A surface that mixes charged and oily groups poses a double problem: a binder must cover the nonpolar side chains while finding partners for the polar groups it shields from water. This site on a bacterial DUF4928 domain-containing protein sets aspartates and arginines beside hydrophobic strands and loops. The binder is a 94-residue miniprotein.

Target: MKSSSRSTRTLVRDMIVQAEERQRNAPGMQYAGAVLQHLVGAKLDCALGIGNFEHNSFSTSDAQSGRAGDFFIGDVALHVTTAPGEAVIGRCRDNIDDGHRPIIVTTSRGVSAAEVLAENAGLGDRIDVFEVEQFVALNLYELGKFAAEGRRTAVGDVVTRYNEIVENFETDPSLKIEFKQ

Starting binder: MIREAIREKSELLRRIDAGEPVDEERFRELGRKVWNDDEAYAAFKELIREAGAKRGVEVLKVSGSLFIFRDPDGEVRLGDFSNIAEPAEALLRE

The predicted pose of the binder on its target:
């Protein structure tokens, strides 16, 4: 069994659990959503290179993603949410109308909800849903390179990049994740 | 023809990856032709699966130009068209 994927999944799960705990202890704060978005962004930066993806504050990203998504890879729009609802399905429909492929990245809890919403909208075969722990744990190849062996992303590099994104794009330093030794 | 549309779309994706200018309206139009036509999309997915199989790669999921695949070592990876471009180029060479 390969330890890097399992170790990364466990760390990602712990980060999400901590964010949910903090959200329960600070009503009105959206720690879990911000954590998910910036974790996915950090993974993309580590795998595909810093500078290839636009990062935004969690609330600004929602306002700016009305046409594409939280992240865009080629013609694939990624929507990162803890709680898939009709709004994200509407954005996915806009992507489809624009000739793009939408992906929803959500928690384990959100996957079934997203799939049901997509199916009820008649878009079940056109919206792909990924579980965030798996998405972050997958190895990614660098964009634009032809290689059978892609760059492995160390979990510590993802956490470091996540904290850098939070520092640069969020005003709330409590969103940073302490990386335990 | 679906193969020709896939070939043109793949070339535009390569240009985007290289930072070269592309006709955005043509790119979106090709997306509508390939991604939004169920028969065309099924054909695209089958082409990618065939390309993977020829290289010992099991394609587990296709989401437009993004793929989840298992390499010969059993490791599950996320990639895009340029990550397995050699197999895809061999299938799209027309």
């Amino acid at each position: 069994m390969k330890s890097s994927s399992r170790s990364t999944r466990t760390l990602v799960r712990d980060m999400i659990v901590q964010a949910e705990e903090r959200q329960r202890n600070a009503p009105g704060m959206q720690y879990a959503g911000a954590v998910l978005q910036h974790l996915v962004g950090a993974k993309l930066d580590c795998a595909l290179g810093i500078g290839n993806f636009e990062h935004n504050s969690f609330s600004t990203s929602d306002a700016q993603s009305g046409r594409a998504g939280d992240f865009f890879i080629g013609d694939v729009a990624l929507h990162v949410t803890t709680a898939p609802g009709e709004a994200v399905i509407g954005r996915c429909r806009d992507n489809i109308d624009d000739g793009h492929r939408p992906i929803i990245v959500t928690t384990s809890r959100g996957v079934s909800a997203a799939e049901v919403l997509a199916e009820n909208a008649g878009l079940g075969d056109r919206i792909d849903v990924f579980e965030v722990e798996q998405f972050v744990a997958l190895n990614l190849y660098e964009l634009g390179k032809f290689a059978a062996e892609g760059r492995r992303t160390a979990v510590g590099d993802v956490v470091t990049r996540y904290n850098e994104i939070v520092e640069n794009f969020e005003t709330d330093p409590s969103l940073k994740i302490e990386f335990k030794q | 023809m679906i193969r020709e549309a896939i070939r043109e779309k793949s070339e535009l994706l390569r240009r985007i990856d290289a930072g070269e200018p592309v006709d955005e309206e043509r790119f979106r139009e090709l997306g509508r032709k390939v991604w939004n036509d169920d028969e065309a999309y099924a054909a695209f997915k089958e082409l990618i699966r065939e390309a993977g199989a020829k290289r010992g790669v099991e394609v587990l999921k296709v989401s437009g130009s993004l793929f989840i695949f298992r390499d010969p070592d059993g490791e599950v990876r996320l990639g895009d068209f340029s990550n397995i471009a050699e197999p895809a180029e061999a299938l799209l060479r027309e």

All structures and binding changes here come from a model's predictions, not from measurement. Each mutant alters the reference, meaning the best binder so far.

## Mutant 1: R32→S, K61→N

In the binder's second helix, R32 hydrogen-bonds to the backbone of target D97 and rests on target D98. K61, in the first strand, lies against target D128 and F130. Relative to the reference, the pair greatly weakens the predicted association. No reliable binding mode emerges, and although lost contacts are a plausible cause, neither mutation can be blamed alone.

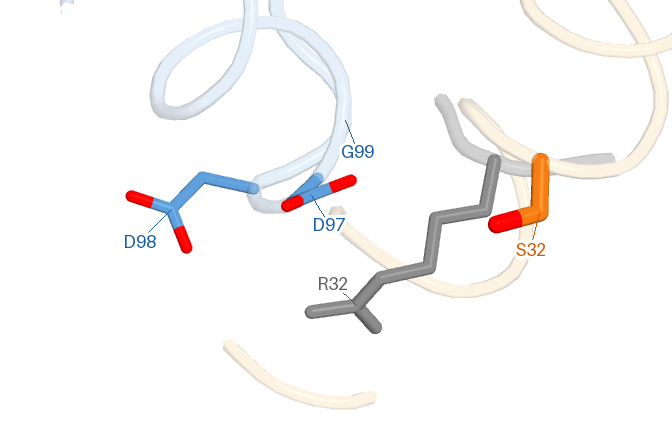
R32→S near target D97, D98 and G99, with the old side chain gray, the new one orange and target residues blue. The close-ups each come from a single predicted structure, whose polar contacts are dashed; some don't hold up in repeat predictions, and the text doesn't count them.

## Mutant 2: W35→K

W35, in the second helix, hydrogen-bonds to target D75 and nestles against target D75, H100 and R101. This mutation merits attention because it severely impairs predicted binding. The model cannot place the binder confidently. A flexible, charged lysine probably substitutes poorly for the ring's nonpolar surface.

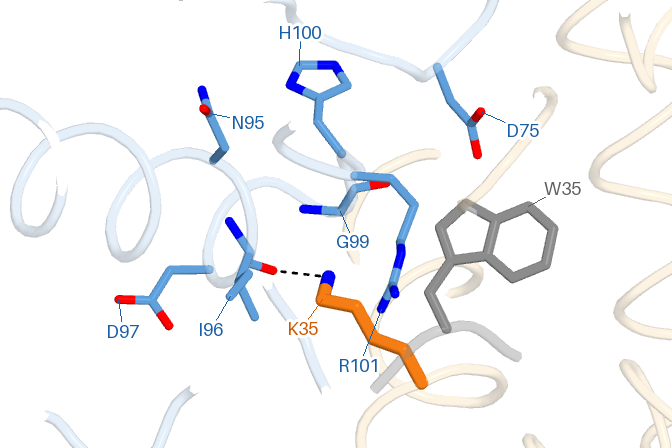
W35→K among target D75, H100 and R101.

## Mutant 3: R28→Y, S63→Y

Second-helix R28 forms a salt bridge with target D98. First-strand S63 touches target I103 and hydrogen-bonds to target D128. Carrying both tyrosines, the modelled complex appears far less stable than the reference. Its geometry is uncertain; the lost charge pair, crowding at position 63, or both may be responsible.

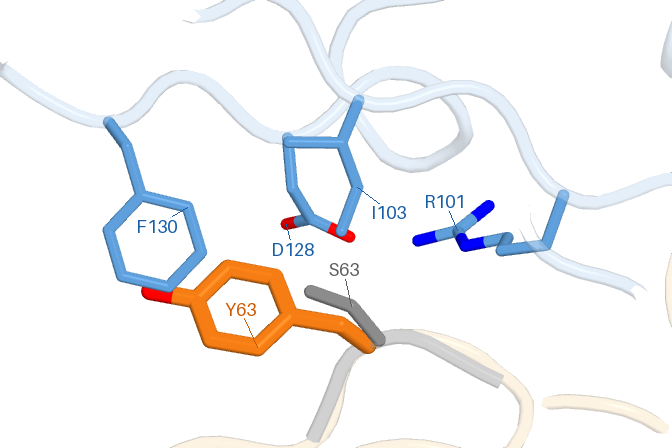
S63→Y beside target R101, I103, D128 and F130.

## Mutant 4: K9→M

K9, in the first helix, makes a salt bridge with target D75. The prediction classifies this mutant as strongly affinity-reducing, and yields no dependable arrangement. Methionine has roughly lysine's reach without its charge, suggesting that the charge matters here.

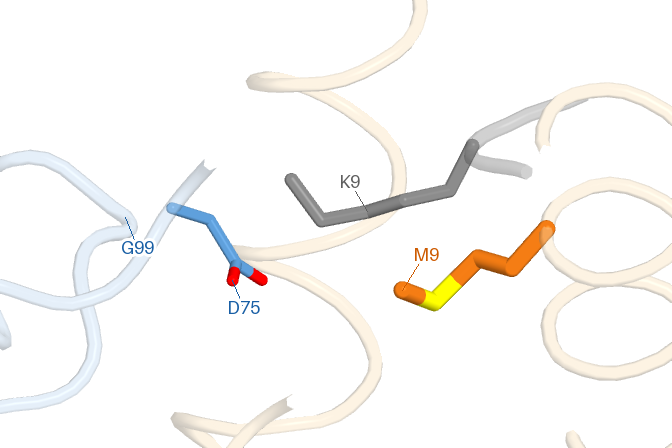
K9→M near target D75 and G99.

## Mutant 5: G31→Q, K61→F

G31, in the second helix, grazes target G99, while K61 contacts target D128 and F130. The mutant is predicted to underperform the reference by a wide margin. Its placement is unresolved. Glutamine may crowd the target loop, or phenylalanine may suit the nearby aspartate poorly, but the effects cannot be separated.

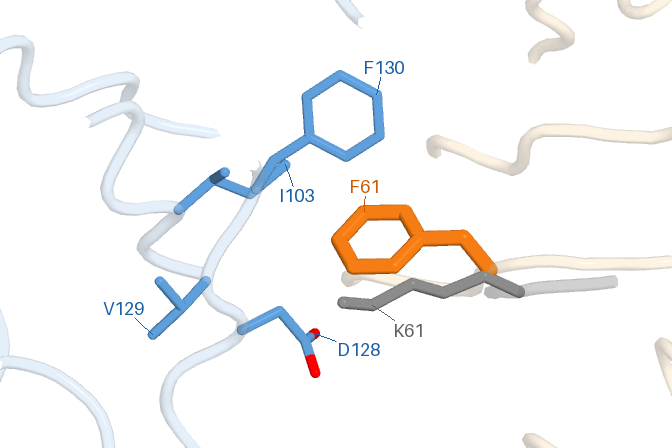
K61→F beside target I103, D128 and F130.

## Mutant 6: R77→N, A85→G

Third-strand R77 leans on target Y141 and hydrogen-bonds to it; fourth-helix A85 has no consistent target contact. These mutations leave the predicted association essentially unaltered and are not kept. N77 touches target N139 and Y141, while binder D71 gains a hydrogen bond to that tyrosine, perhaps compensating.

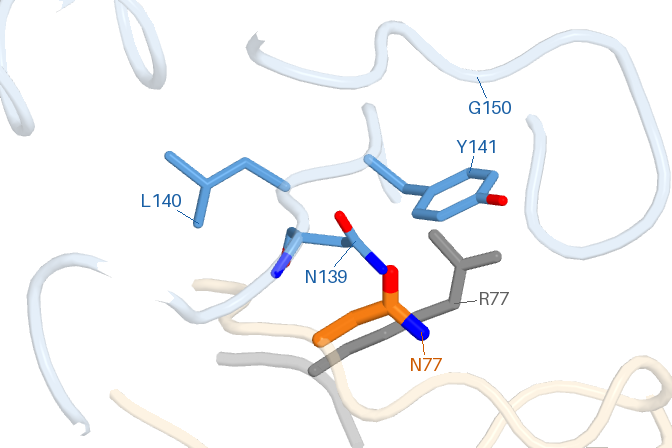
R77→N beside target N139, L140 and Y141.

## Mutant 7: R55→L

R55, in the third helix, makes no lasting contact with the target. The mutation is notable because it improves predicted binding, and this mutant becomes the reference. L55 also lacks steady contact, but binder L78 gains a backbone hydrogen bond with target Y141. The effect may be indirect; local contacts do not explain it.

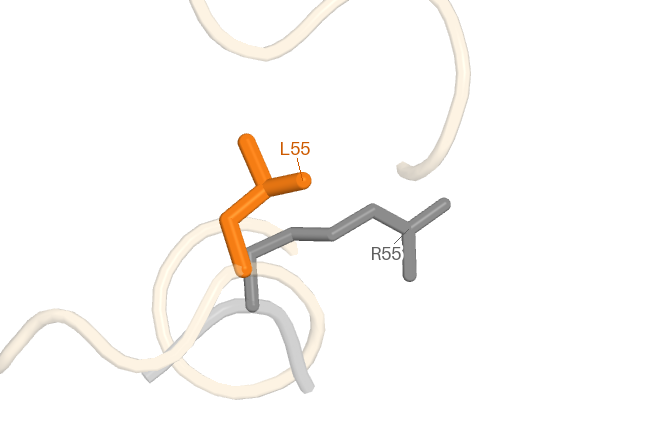
R55→L, with no target residue close enough to show.

## Mutant 8: W35→L, D38→Y

In the reference, W35 lies against target D75 and H100, hydrogen-bonding to that aspartate and to the backbone of target G99. Third-helix D38 forms a salt bridge with target R126. With both mutations, the modelled complex appears more stable, and both are carried forward.

L35 keeps the packing without the hydrogen bonds, and Y38 has no steady partner. Binder L13 meets target G74, binder K61 pairs with target D128, and the backbone of binder S65 bonds to target D75, although binder L78 loses its bond to target Y141. Given the lysine result, nonpolar packing probably suits position 35, but neither mutation earns sole credit.

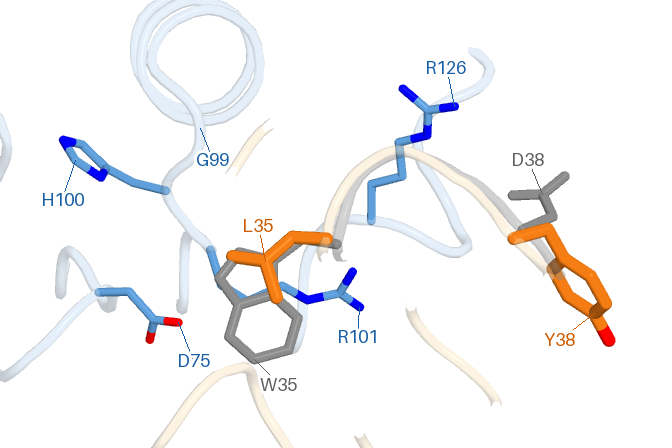
W35→L and D38→Y with target D75, H100, R101 and R126.

## Mutant 9: I68→E, N83→D

Second-strand I68 contacts target F130 and L138, and fourth-helix N83 contacts target L143. The computed classification is affinity-neutral, so the reference stands. Both new residues retain those contacts. D83 adds a hydrogen bond to the backbone of target L143, while binder K61 loses its salt bridge, possibly cancelling the gain.

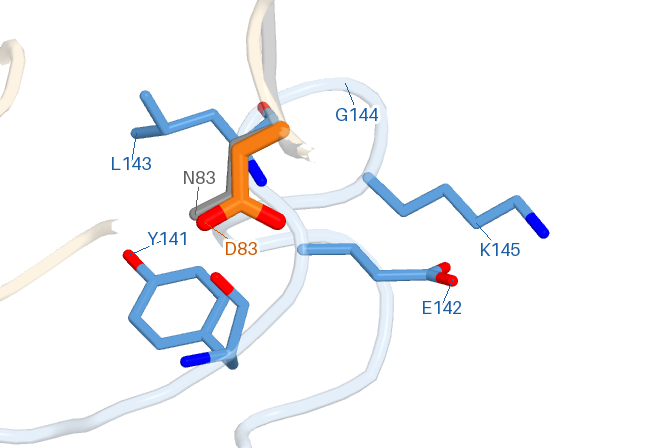
N83→D beside the target segment from Y141 to K145.

## Mutant 10: V57→L, D80→L

Both positions lie in binder loops: V57 rests on target L143, and D80 brushes target L48. The mutant is predicted to outperform the reference and replaces it.

L57 lightly touches target Y141, and L80 skims target L48 and I73. Binder L78 regains its backbone bond with target Y141, which binder N83 now also contacts, while binder S65 loses a bond to the backbone of target D75. Removing a charge near hydrophobic residues may help, though neither mutation is tested alone.

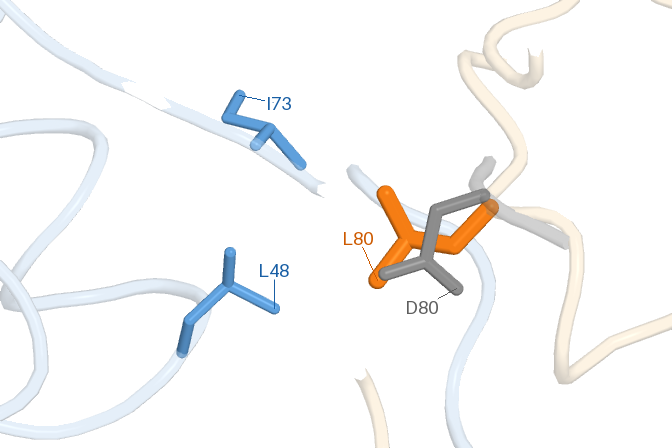
D80→L near target L48 and I73.

## Mutant 11: N83→H

N83 now sits against target Y141. Histidine leaves the predicted association about where it was and is not retained. H83 only skirts target E142, L143 and G144, while binder R77 picks up contact with target Y141. Position 83 seems tolerant.

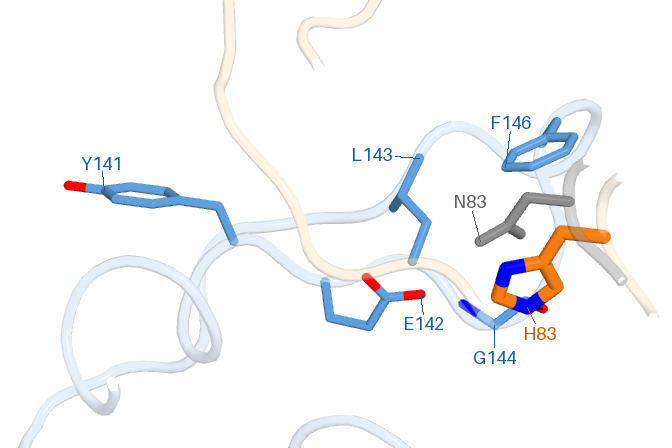
N83→H near target Y141, E142, L143 and G144.

## Mutant 12: E86→Q

E86, in the fourth helix, has no persistent target partner. The mutation is instructive because it scarcely moves predicted binding, and the reference stays. Q86 likewise finds no partner, so this charge probably contributes little.

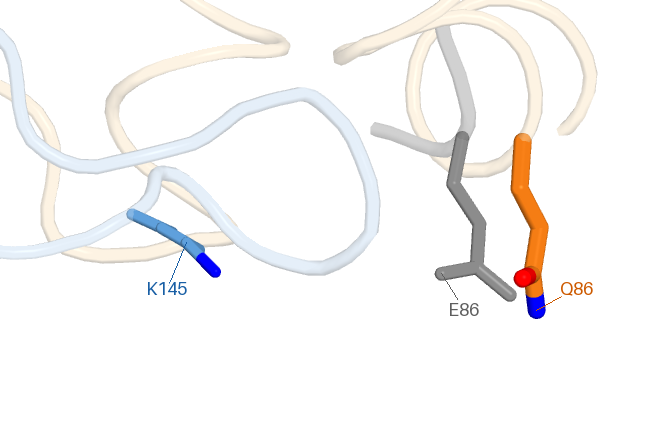
E86→Q with target K145.

## Mutant 13: I16→T

First-helix I16 just reaches target G74. With threonine, the modelled complex appears as stable as the reference, which remains in place. T16 makes the same glancing contact, apparently too marginal for its polarity to matter.

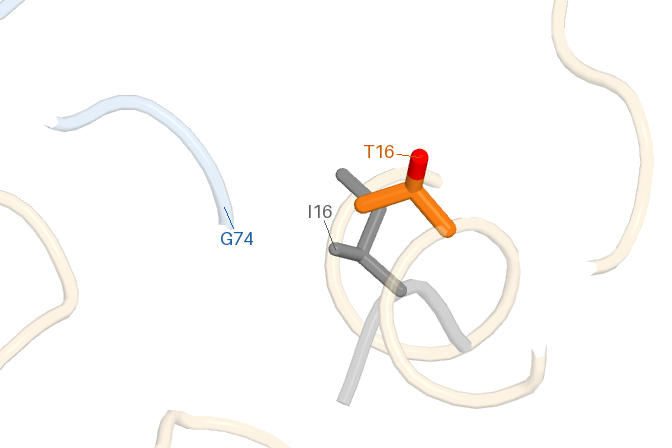
I16→T near target G74.

## Mutant 14: G64→I, L78→Q

Loop residue G64 lightly contacts target D75, V76 and R101. Third-strand L78 packs against target L138 and L140 and pairs its backbone with target N139 and Y141. This mutant is computed to be strongly affinity-reducing and is discarded.

Q78 preserves those contacts and adds hydrogen bonds to target K43 and the backbone of target F135; I64 grazes only target D75. Binder L35 shifts from target D75 to R101, binder S65 loses its backbone bond to that aspartate, and binder L66 leaves target V76. Isoleucine may distort the loop, or burying glutamine may cost more than its bonds repay.

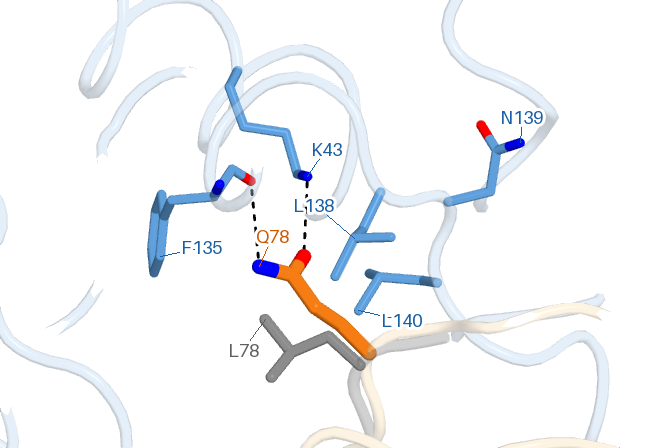
L78→Q among target K43, F135, L138, N139 and L140.

## Mutant 15: S65→A

Loop residue S65 hydrogen-bonds to target D75 through both backbone and side chain. The mutant is expected to perform like the reference and is not adopted. A65 keeps the backbone bond, suggesting that the hydroxyl is dispensable.

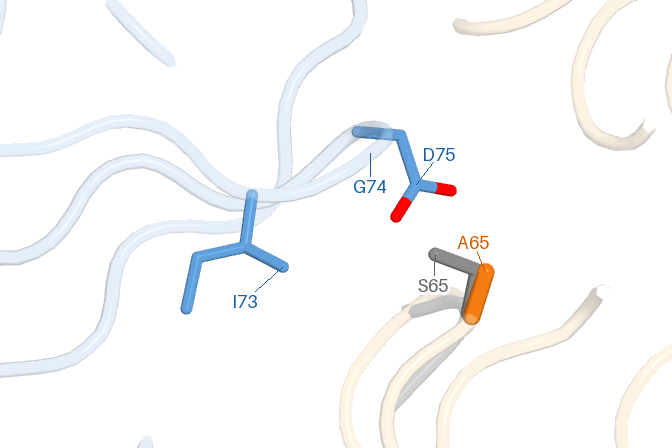
S65→A beside target I73, G74 and D75.

## Mutant 16: K61→Q

In this reference, K61 lies against target F130. Glutamine does not appreciably alter the predicted association and is not kept. Q61 maintains that contact, so a flexible chain seems sufficient without a charge. The earlier asparagine and phenylalanine came with other mutations, leaving their own effects unknown.

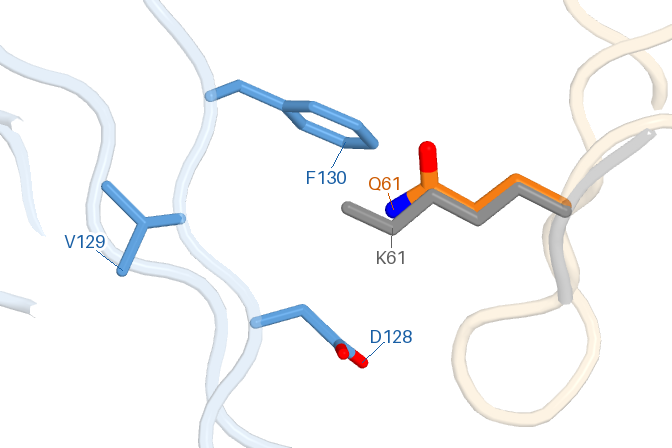
K61→Q beside target D128, V129 and F130.

## The resulting design

The best design is mutant 10, which carries W35→L, D38→Y, R55→L, V57→L and D80→L. Its interface is modelled confidently, and its predicted binding far exceeds that of the start.

Final binder: MIREAIREKSELLRRIDAGEPVDEERFRELGRKVLNDYEAYAAFKELIREAGAKLGLEVLKVSGSLFIFRDPDGEVRLGLFSNIAEPAEALLRE

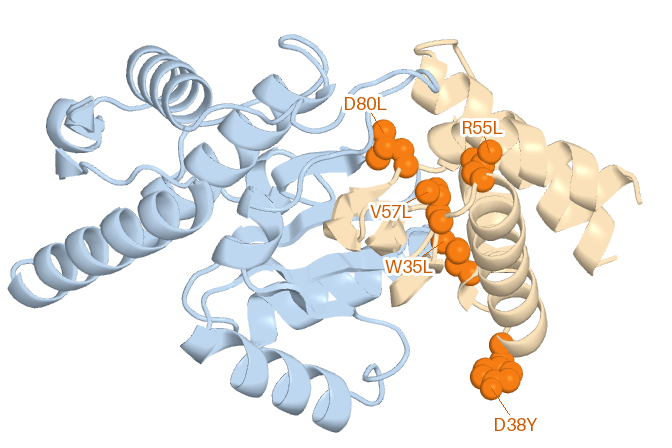
The final complex, with the target pale blue, the binder pale orange and side chains that differ from the start as orange spheres.

The predictions favor a binder that surrounds target D75 with a positive charge at position 9, a nonpolar side chain at 35 and a backbone hydrogen bond from 65. Hydrophobic binder residues L66 and L78 cover target I73, V76, L138 and L140, while the binder's third strand pairs with the backbone of target N139 and Y141. Leucines at binder positions 55, 57 and 80 are favored despite little direct contact, the last two as a pair.

The clearest changes to avoid are removing the charge at 9 and placing lysine at 35. On the weaker evidence of paired mutations, the predictions also favor keeping arginines at 28 and 32, glycines at 31 and 64, a small hydrogen-bonding residue at 63 and a nonpolar one at 78.